# Antibody Fv design against a YokE-like PH domain protein

Target, a YokE-like PH domain-containing protein from Bacillaceae (possibly one domain of it): MELERHQYVKFRREMDPINLEQKHIEDVCYVSLYEDKIVTEEQEYKIHQVFDLSYRMLSEEYGFFYLHTSKGVMTLNVKDEPIEFIKKFREVEQK

Starting Fv, with heavy (H:) and light (L:) chains each numbered sequentially: VH: QVQLQQSGAELVRPGTSVKMSCKAAGYTDIVLLIGWIKQRPGHGLEWIGDIAPFLNIINYNEKFKVKATLTADTSSVTAYMQLSSLTSEDSAIYYCTREREGDKPYWGQGTLVTVSA VL: DIVMTQSPSSLAMSVGQKVTLSCKSSQSLLDIIQRINFLAWYQQKPGQSPKMLVYFASKRASGVPDRFIGSGSGTDFTLTISSVQAEDLADYFCQQILGFSSTFGAGTKLELK

Computed backbone of the complex, before any changes:
């Protein structure tokens, strides 16, 4: 059962066929917390593989959400501080 | 594997402008934040600002907001910094940095700017 | 602006000695929600770019020897070198990255006695 989720975005480029210029498209994605795992669109991590979560906002609109894992740091582009996700993770980690 | 390659040394006259580059070689990364740092002998390190081209973010240290202009070219993954109205106080080494996954950042080799009459 | 104050400005030491460097900020660098101090330590050898030693006040960057120990919280931070080696002769800087801006301390120069 999903305990919490947080929105992140992925960027891709598209050619604008009318103006003949590239534009950046935001794809809405979610990182989800379960009792035993954290799931992104790209990867799944068992809870014990995630040592910590942190974030840094770069502006009022965008920031980085970091998953510190046994496989390295996974970075997600977020539009809001992932506060509730982090609080819930700490609750799961303590069990 | 991202490497930061900065443009070569500049010898310039007071009152002119200079534009330097920082290229992220081996780029495949959509998460890119390039910072700029000034180092004068005896004055330590000063953060000038940073730019995230894909997020359309530019942050400046207020001390440098008039002096420095940060731009980028996302297709070539190159960040630029232009310094205007150069004086001898602008003589320094200028580093670019790239945040790496919330861990150890990459640092370029530095661009030496010498402002001389 | 957050002012970063490092002490001492320079220090002479012998190989094998324990060295303690101080960095103080004019405002707390502790993010209470994340429980993270946004403070990093850098080493710079002559003619080289700075190298990060510690981030989040106490986490050693990858590849950094165990003798480098970051500690402290809030406004008072310490970098300890437990047994100084000859290759540790360098300038050391602290940096704050709280919010959308950053500032560095003026640095501490470590010299061979």
């Amino acid at each position: 059962m999903e305990l919490e989720r947080h929105q992140y975005v992925k960027f891709r480029r598209e050619m604008d066929p009318i103006n003949l210029e590239q534009k950046h498209i935001e794809d809405v994605c979610y990182v989800s917390l379960y009792e035993d795992k954290i799931v992104t669109e790209e990867q799944e991590y068992k809870i014990h593989q995630v040592f910590d979560l942190s974030y840094r906002m770069l502006s009022e609109e965008y920031g980085f959400f970091y998953l510190h894992t046994s496989k390295g740091v996974m970075t997600l582009n977020v539009k809001d501080e992932p506060i509730e996700f982090i609080k819930k993770f700490r609750e799961v980690e303590q069990k | 594997q991202v490497q930061l390659q900065q443009s070569g040394a500049e010898l310039v006259r007071p009152g002119t402008s200079v534009k330097m580059s920082c290229k992220a070689a081996g780029y495949t990364d959509i998460v890119l934040l390039i910072g700029w740092i000034k180092q004068r002998p005896g004055h330590g390190l000063e953060w000038i600002g940073d730019i995230a081209p894909f997020l359309n973010i530019i942050n400046y240290n207020e001390k440098f907001k008039v002096k420095a202009t940060l731009t980028a070219d996302t297709s070539s993954v190159t960040a630029y910094m232009q310094l205007s109205s150069l004086t001898s106080e602008d003589s320094a080494i200028y580093y670019c940095t790239r945040e790496r996954e919330g861990d150890k950042p990459y640092w370029g080799q530095g661009t030496l700017v010498t402002v001389s009459a | 602006d957050i002012v970063m104050t490092q002490s001492p400005s320079s220090l002479a030491m012998s190989v094998g000695q324990k060295v303690t460097l101080s960095c103080k900020s004019s405002q707390s660098l502790l993010d209470i929600i994340q429980r993270i101090n946004f403070l990093a330590w850098y080493q710079q050898k002559p003619g080289q770019s700075p190298k990060m030693l510690v981030y989040f006040a106490s986490k050693r960057a990858s590849g950094v020897p165990d003798r480098f120990i970051g500690s402290g919280s809030g406004t008072d931070f310490t970098l300890t070198i437990s047994s100084v080696q000859a290759e540790d002769l360098a300038d050391y800087f602290c940096q704050q990255i709280l919010g959308f801006s950053s500032t560095f301390g003026a640095g501490t120069k470590l010299e061979l006695k």

None of these antibodies has been made or assayed, so every structure and binding effect below is a prediction.

## The CDR3 loops

Step 1 is H:E99L + L:F100W, and the predicted effect is strongly negative. In the starting design, H:Glu99 forms a salt bridge with target Arg56 and a hydrogen bond with Tyr66 (unprefixed residues are always the target's), while L:Phe100 lies along Met57 to Glu60. Leucine can make neither polar interaction, a plausible cost, but the variant has no reliable pose to inspect.

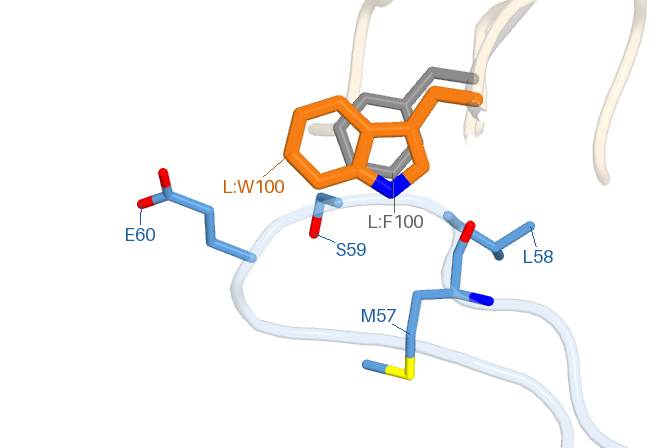
L:F100W beside target Met57, Leu58, Ser59 and Glu60, with the old side chain gray, the new one orange and target residues blue. In every panel, a dashed line is a polar contact in that particular model; a bond that most other predictions lack is treated as absent in the text.

Step 2, H:E101R + L:I97L, is predicted to bind much more weakly than the starting design, still the current lead. H:Glu101 only grazes Tyr66, Val73 and Thr75, as L:Ile97 does Arg56. After the charge reversal and change in branching, the antibody cannot be placed with confidence, which such light contacts do not explain.

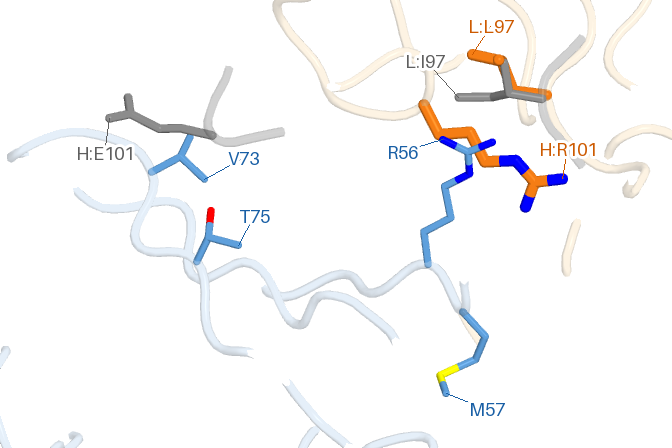
H:E101R + L:I97L laid onto the earlier pose, near target Arg56, Met57, Val73 and Thr75.

## The CDR1 loops

Step 3, H:L33G + L:I36L, is predicted to be deleterious. H:Leu33 rests against Leu58 and Phe64 on the target's strands, whereas glycine holds no lasting contact. L:Leu36 brushes Ser54, as isoleucine did, along with Asp52. Elsewhere, H:Phe54 leaves Arg13. Lost hydrophobic packing at H:33 seems the likeliest cause.

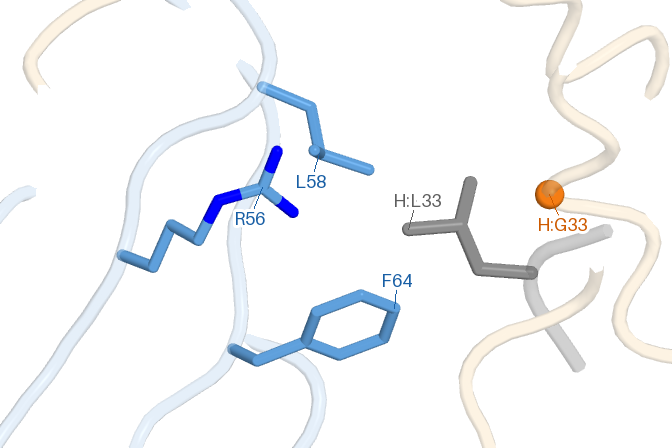
H:L33G with target Arg56, Leu58 and Phe64.

With step 4, H:I30D + L:R35G, predicted binding is stronger. H:Ile30 hardly reached Phe11, but aspartate packs against it and hydrogen-bonds to its backbone and to Asn77. L:Arg35 sat close to Arg90 on a target helix, and glycine removes that pairing of positive charges. Either replacement could account for the gain, and both enter the current lead.

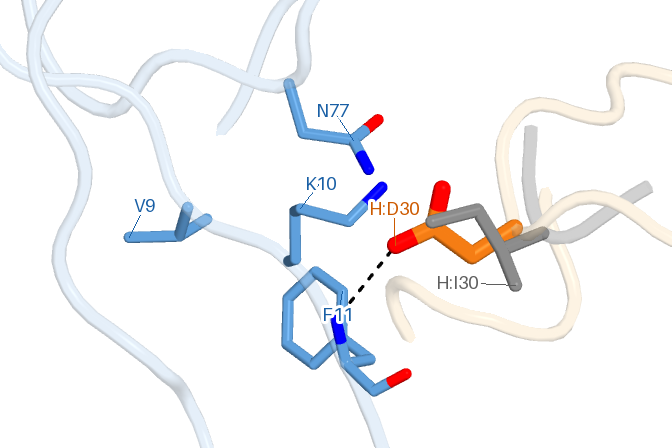
H:I30D among target Val9, Lys10, Phe11 and Asn77.

## Heavy-chain contacts around Leu58 and Phe11

Step 5, H:F54D + H:I57F, is inferior by the score. At H:54, aspartate merely skims Phe11 and His24, like the phenylalanine before it. H:Phe57 keeps isoleucine's contacts with Leu58 and Ser59 but loses Tyr62. H:Asp30 also gives up hydrogen bonds to Phe11 and Asn77, so the pair may disturb the neighbouring loop.

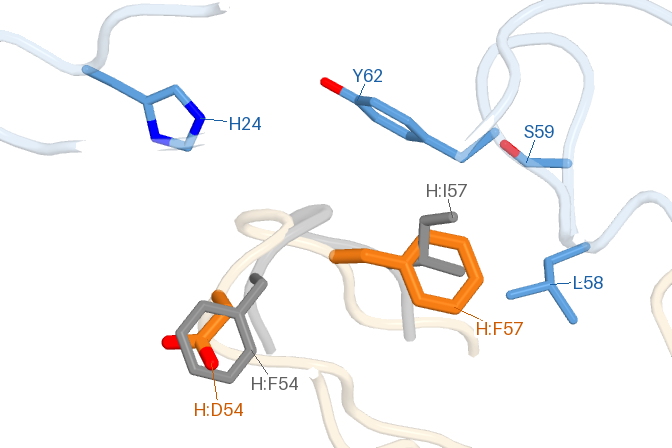
H:F54D + H:I57F with target His24, Leu58, Ser59 and Tyr62.

For step 6, H:L33A + L:D31Y, the predicted effect is sharply negative, and no dependable pose emerges. Alanine is probably too short to replace leucine against Leu58 and Phe64. However, putting a large ring in place of L:Asp31, which just reached Tyr55, could also contribute.

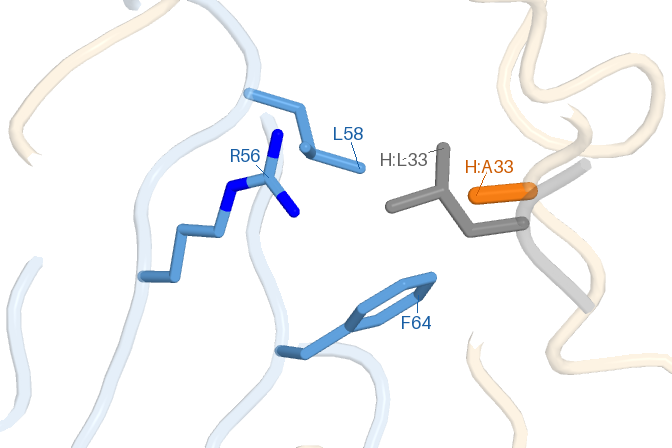
H:L33A facing target Arg56, Leu58 and Phe64.

Step 7, H:L33W + H:E101L, is predicted to bind far more weakly, again with the pose uncertain. Tryptophan may overfill the space by Leu58 and Phe64, and H:Glu101, which lies against Val73 in the current lead, loses its charge. Smaller and larger side chains at H:33 have now both fared poorly, suggesting a size preference, although each came with a second replacement.

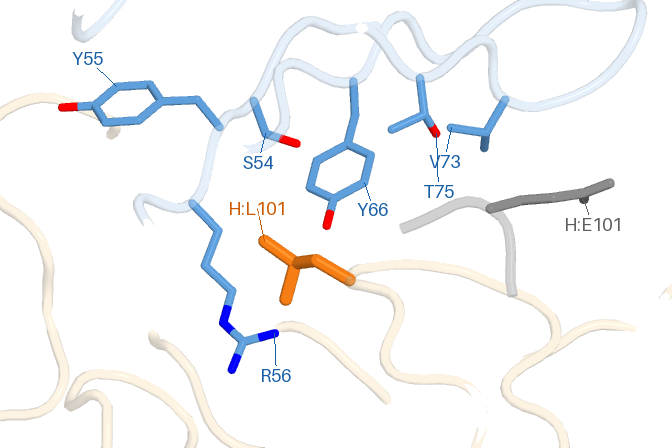
H:E101L superimposed on the earlier pose, near target Arg56, Tyr66, Val73 and Thr75.

Step 8, H:L55I + L:G99A, is predicted to be highly deleterious. H:Leu55 contacts Phe11, Tyr62 and Asn77, and isoleucine misses Asn77. L:Gly99 brushes Arg56 and Met57, alanine only Arg56. H:Asn59 also loses its hydrogen bond to the Leu58 backbone, and L:Ile97 its packing on Arg56. Perhaps these loops have little room for a shifted branch or an added methyl.

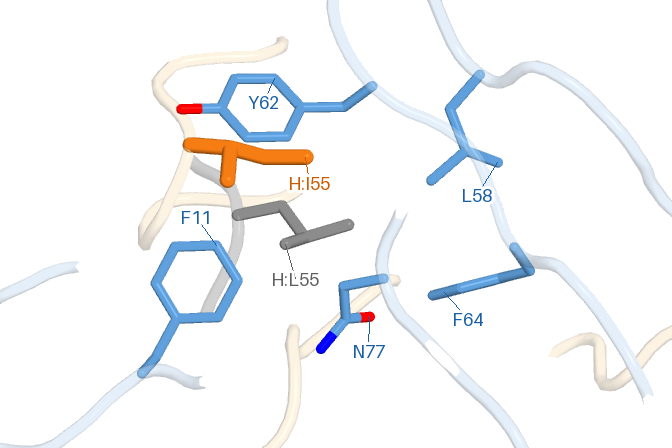
H:L55I with target Phe11, Leu58, Tyr62, Phe64 and Asn77.

## CDR-H3 beside Tyr66

Step 9, H:G102M + L:F56N, is predicted to be neutral, so the current lead stands. Methionine packs against Tyr66, which glycine scarcely met, while asparagine gives up the light touch of L:Phe56 on Ser54 and His68. H:Arg100 gains contacts with Phe64 and Thr75 as H:Asp30 loses hydrogen bonds, so gains and losses may cancel.

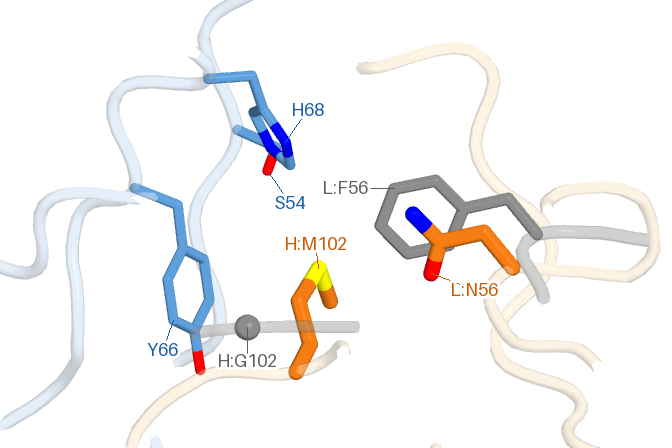
H:G102M + L:F56N around target Ser54, Tyr66 and His68.

Step 10, H:G102A + L:F100W, leaves predicted binding about the same and is not kept. Even alanine reaches Tyr66. Tryptophan retains phenylalanine's hold on Leu58 and Ser59, trading Met57 for Glu60. Since the larger ring is tolerated here, H:E99L becomes the likelier cause of the drop in step 1, though the backgrounds differ.

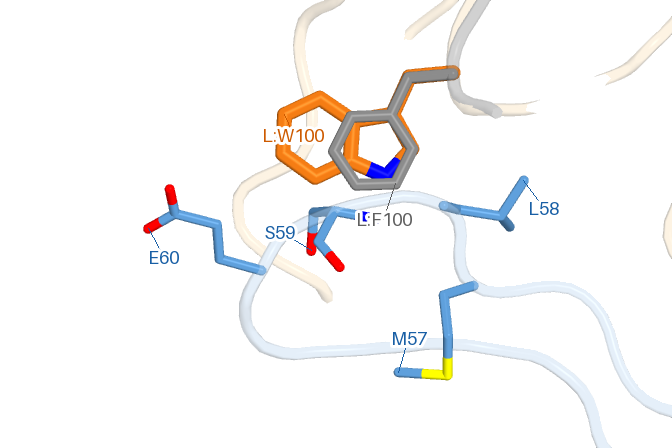
L:F100W along target Met57, Leu58, Ser59 and Glu60.

Step 11, H:D50N + H:D103Y, is roughly level by the score and is also set aside. H:50 stays at the fringe of Arg56. Where H:Asp103 just brushed Val73, tyrosine hydrogen-bonds to Ser54 and the Tyr55 backbone and lies against Arg56 and Tyr66. Meanwhile, H:Glu99 loses its packing on Tyr66 and H:Glu101 on Val73, which may offset the new contacts.

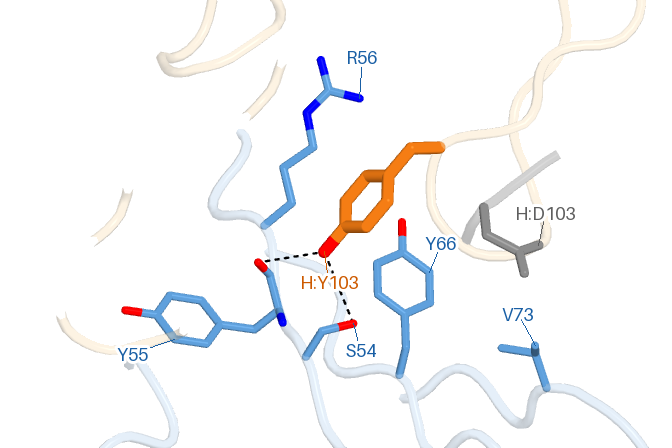
H:D103Y with target Ser54, Tyr55, Arg56, Tyr66 and Val73.

## CDR-H2 and its partner loops

Step 12, H:F54L + L:I33D, is predicted to bind more tightly. Leucine settles against Phe11 and His24, which phenylalanine only skimmed, suggesting a better fit for a flexible aliphatic side chain. L:Asp33 gives up isoleucine's packing on Ile83 and sits loosely near it and Arg90, where a negative charge may help. H:Arg100 also gains packing on Phe64 and Thr75, while H:Asp30 loses its backbone hydrogen bond to Asn77. Both replacements join the current lead, their separate contributions unknown.

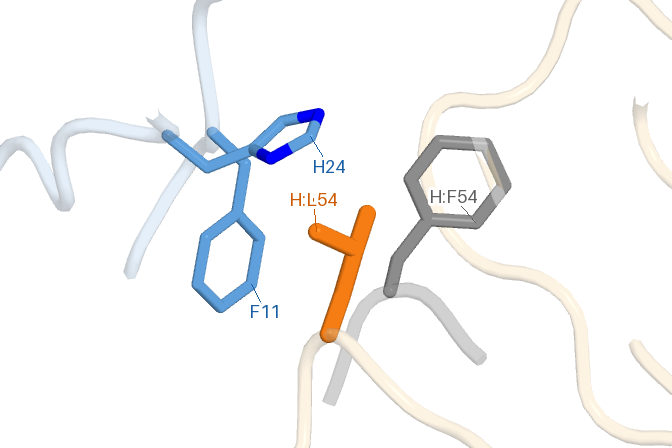
H:F54L against target Phe11 and His24.

In step 13, H:I57Y + H:R100Y, predicted binding is much weaker. H:Arg100 lies across Phe64 and Thr75 and hydrogen-bonds to Asn77 and, through its own backbone, to Thr75. Tyrosine keeps only a faint touch on Thr75, probably lacking arginine's flexible reach. H:Tyr57 retains Leu58 but loses Ser59, so both aromatics tried there contact less than isoleucine.

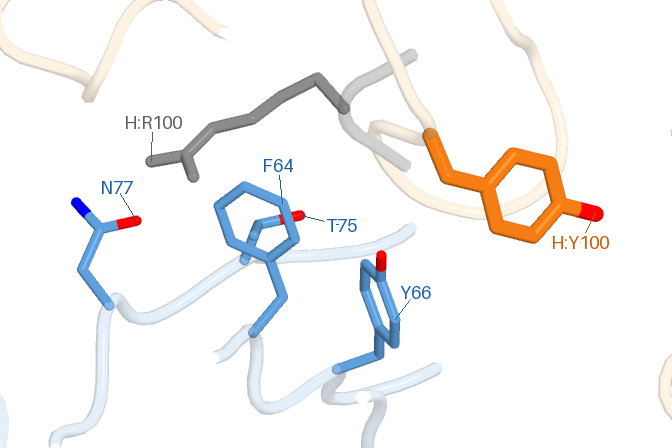
H:R100Y near target Phe64, Tyr66, Thr75 and Asn77.

The predicted effect of step 14, H:L54S + L:F100L, is heavily negative. Serine falls back to marginal contact with Phe11 and His24. L:Leu100 covers Leu58 and Ser59 but not Met57 or Glu60, and L:Phe38 comes off Arg56. Both replacements shrink a nonpolar contact surface, which likely explains the loss.

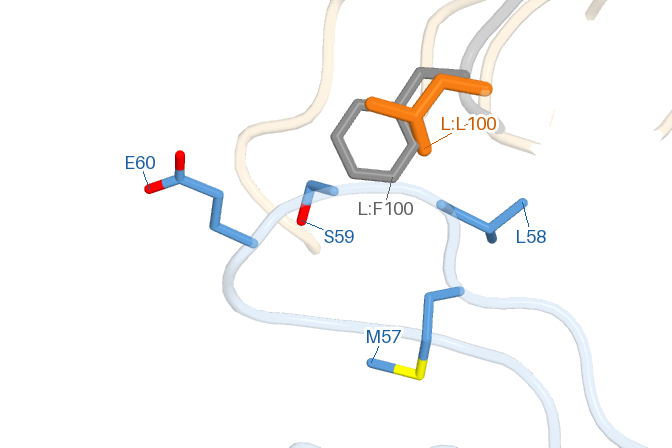
L:F100L beside target Met57, Leu58, Ser59 and Glu60.

## Tyr55, Arg56 and the surrounding strands

Step 15, L:Q34M + L:I97T, is far inferior by the score. L:Gln34 packs against Tyr55 and hydrogen-bonds to its backbone. Methionine, with no amide, instead contacts Ile83 and Ile86 on the helix, keeping the backbone hydrogen bond to Arg90. L:Thr97 loses isoleucine's packing and backbone hydrogen bond with Arg56, while L:Ile36 and L:Phe38 slip off Ser54 and Arg56. The helix contacts apparently cannot make up for a looser hold on this strand.

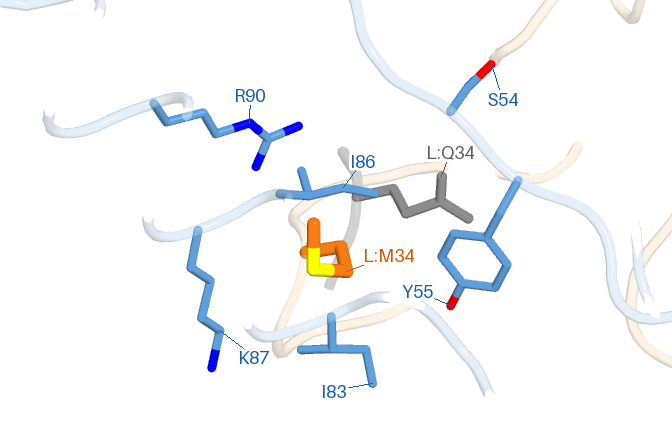
L:Q34M with target Ser54, Tyr55, Ile83, Ile86 and Arg90.

Step 16, H:R100Q + L:F100G, is predicted to be severely deleterious. Glutamine preserves the backbone hydrogen bond to Thr75 but neither arginine's packing nor its bond to Asn77. Glycine leaves Met57 to Glu60 without the ring's cover. H:Val31 and H:Leu55 also lose Phe64, and H:Glu99 its hydrogen bond to Tyr66, so the loss appears to spread across the site.

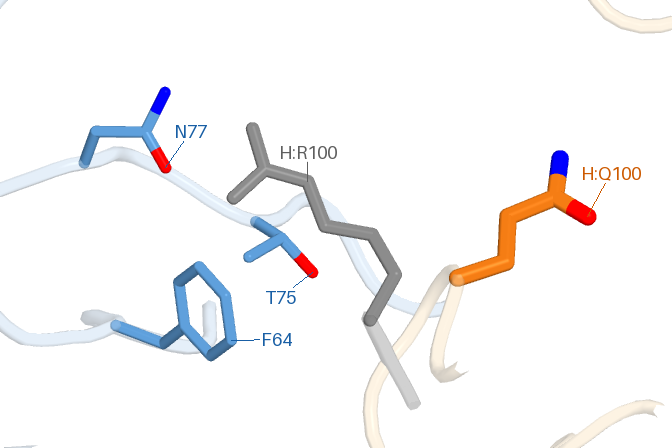
H:R100Q near target Phe64, Thr75 and Asn77.

## What the target asks of a binder

The best design comes from step 12 and carries H:I30D + H:F54L + L:I33D + L:R35G. It is far superior to the start by the score, with a moderately confident interface.

Its sequence: VH: QVQLQQSGAELVRPGTSVKMSCKAAGYTDDVLLIGWIKQRPGHGLEWIGDIAPLLNIINYNEKFKVKATLTADTSSVTAYMQLSSLTSEDSAIYYCTREREGDKPYWGQGTLVTVSA VL: DIVMTQSPSSLAMSVGQKVTLSCKSSQSLLDIDQGINFLAWYQQKPGQSPKMLVYFASKRASGVPDRFIGSGSGTDFTLTISSVQAEDLADYFCQQILGFSSTFGAGTKLELK

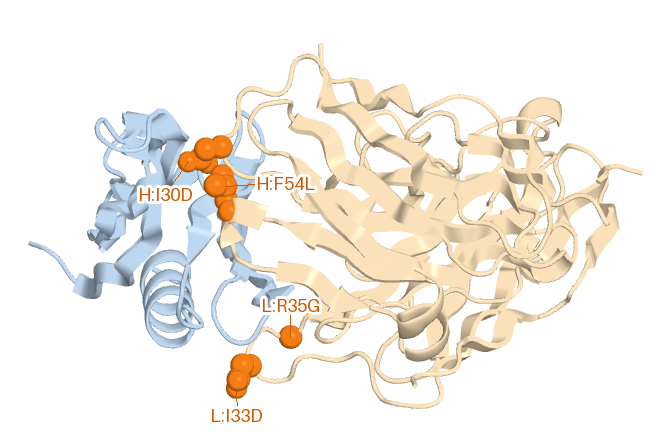
The whole final complex, with the target pale blue, the binder pale orange and side chains that differ from the start as orange spheres.

Every step paired two replacements, so single-position preferences are inferences. The predictions favor mid-sized aliphatic side chains over the target's hydrophobic face: H:Val31 on Phe11 and Phe64, H:Leu33 on Leu58 and Phe64, H:Leu54 on Phe11 and His24, H:Leu55 on Phe11, Tyr62 and Phe64, and H:Ile57 on Leu58 and Ser59. They also favor an aromatic ring at L:100 along Met57 to Glu60, and L:Ile97 against Arg56.

The favored polar anchors are H:Glu99 to Tyr66, H:Arg100 to Thr75 and Asn77, H:Asn59 to the Leu58 backbone, and L:Gln34 to the Tyr55 backbone. Aspartate at H:30 and a less positive CDR-L1 near Arg90 accompany the predicted gains.

The predictions argue against resizing H:33, small polar residues at H:54, aromatics at H:57, shrinking L:100, and replacing H:Glu99, H:Arg100, H:Glu101 or L:Gln34. Extra contacts with Tyr66 from H:102 or H:103 bring no net predicted benefit in the pairs tried.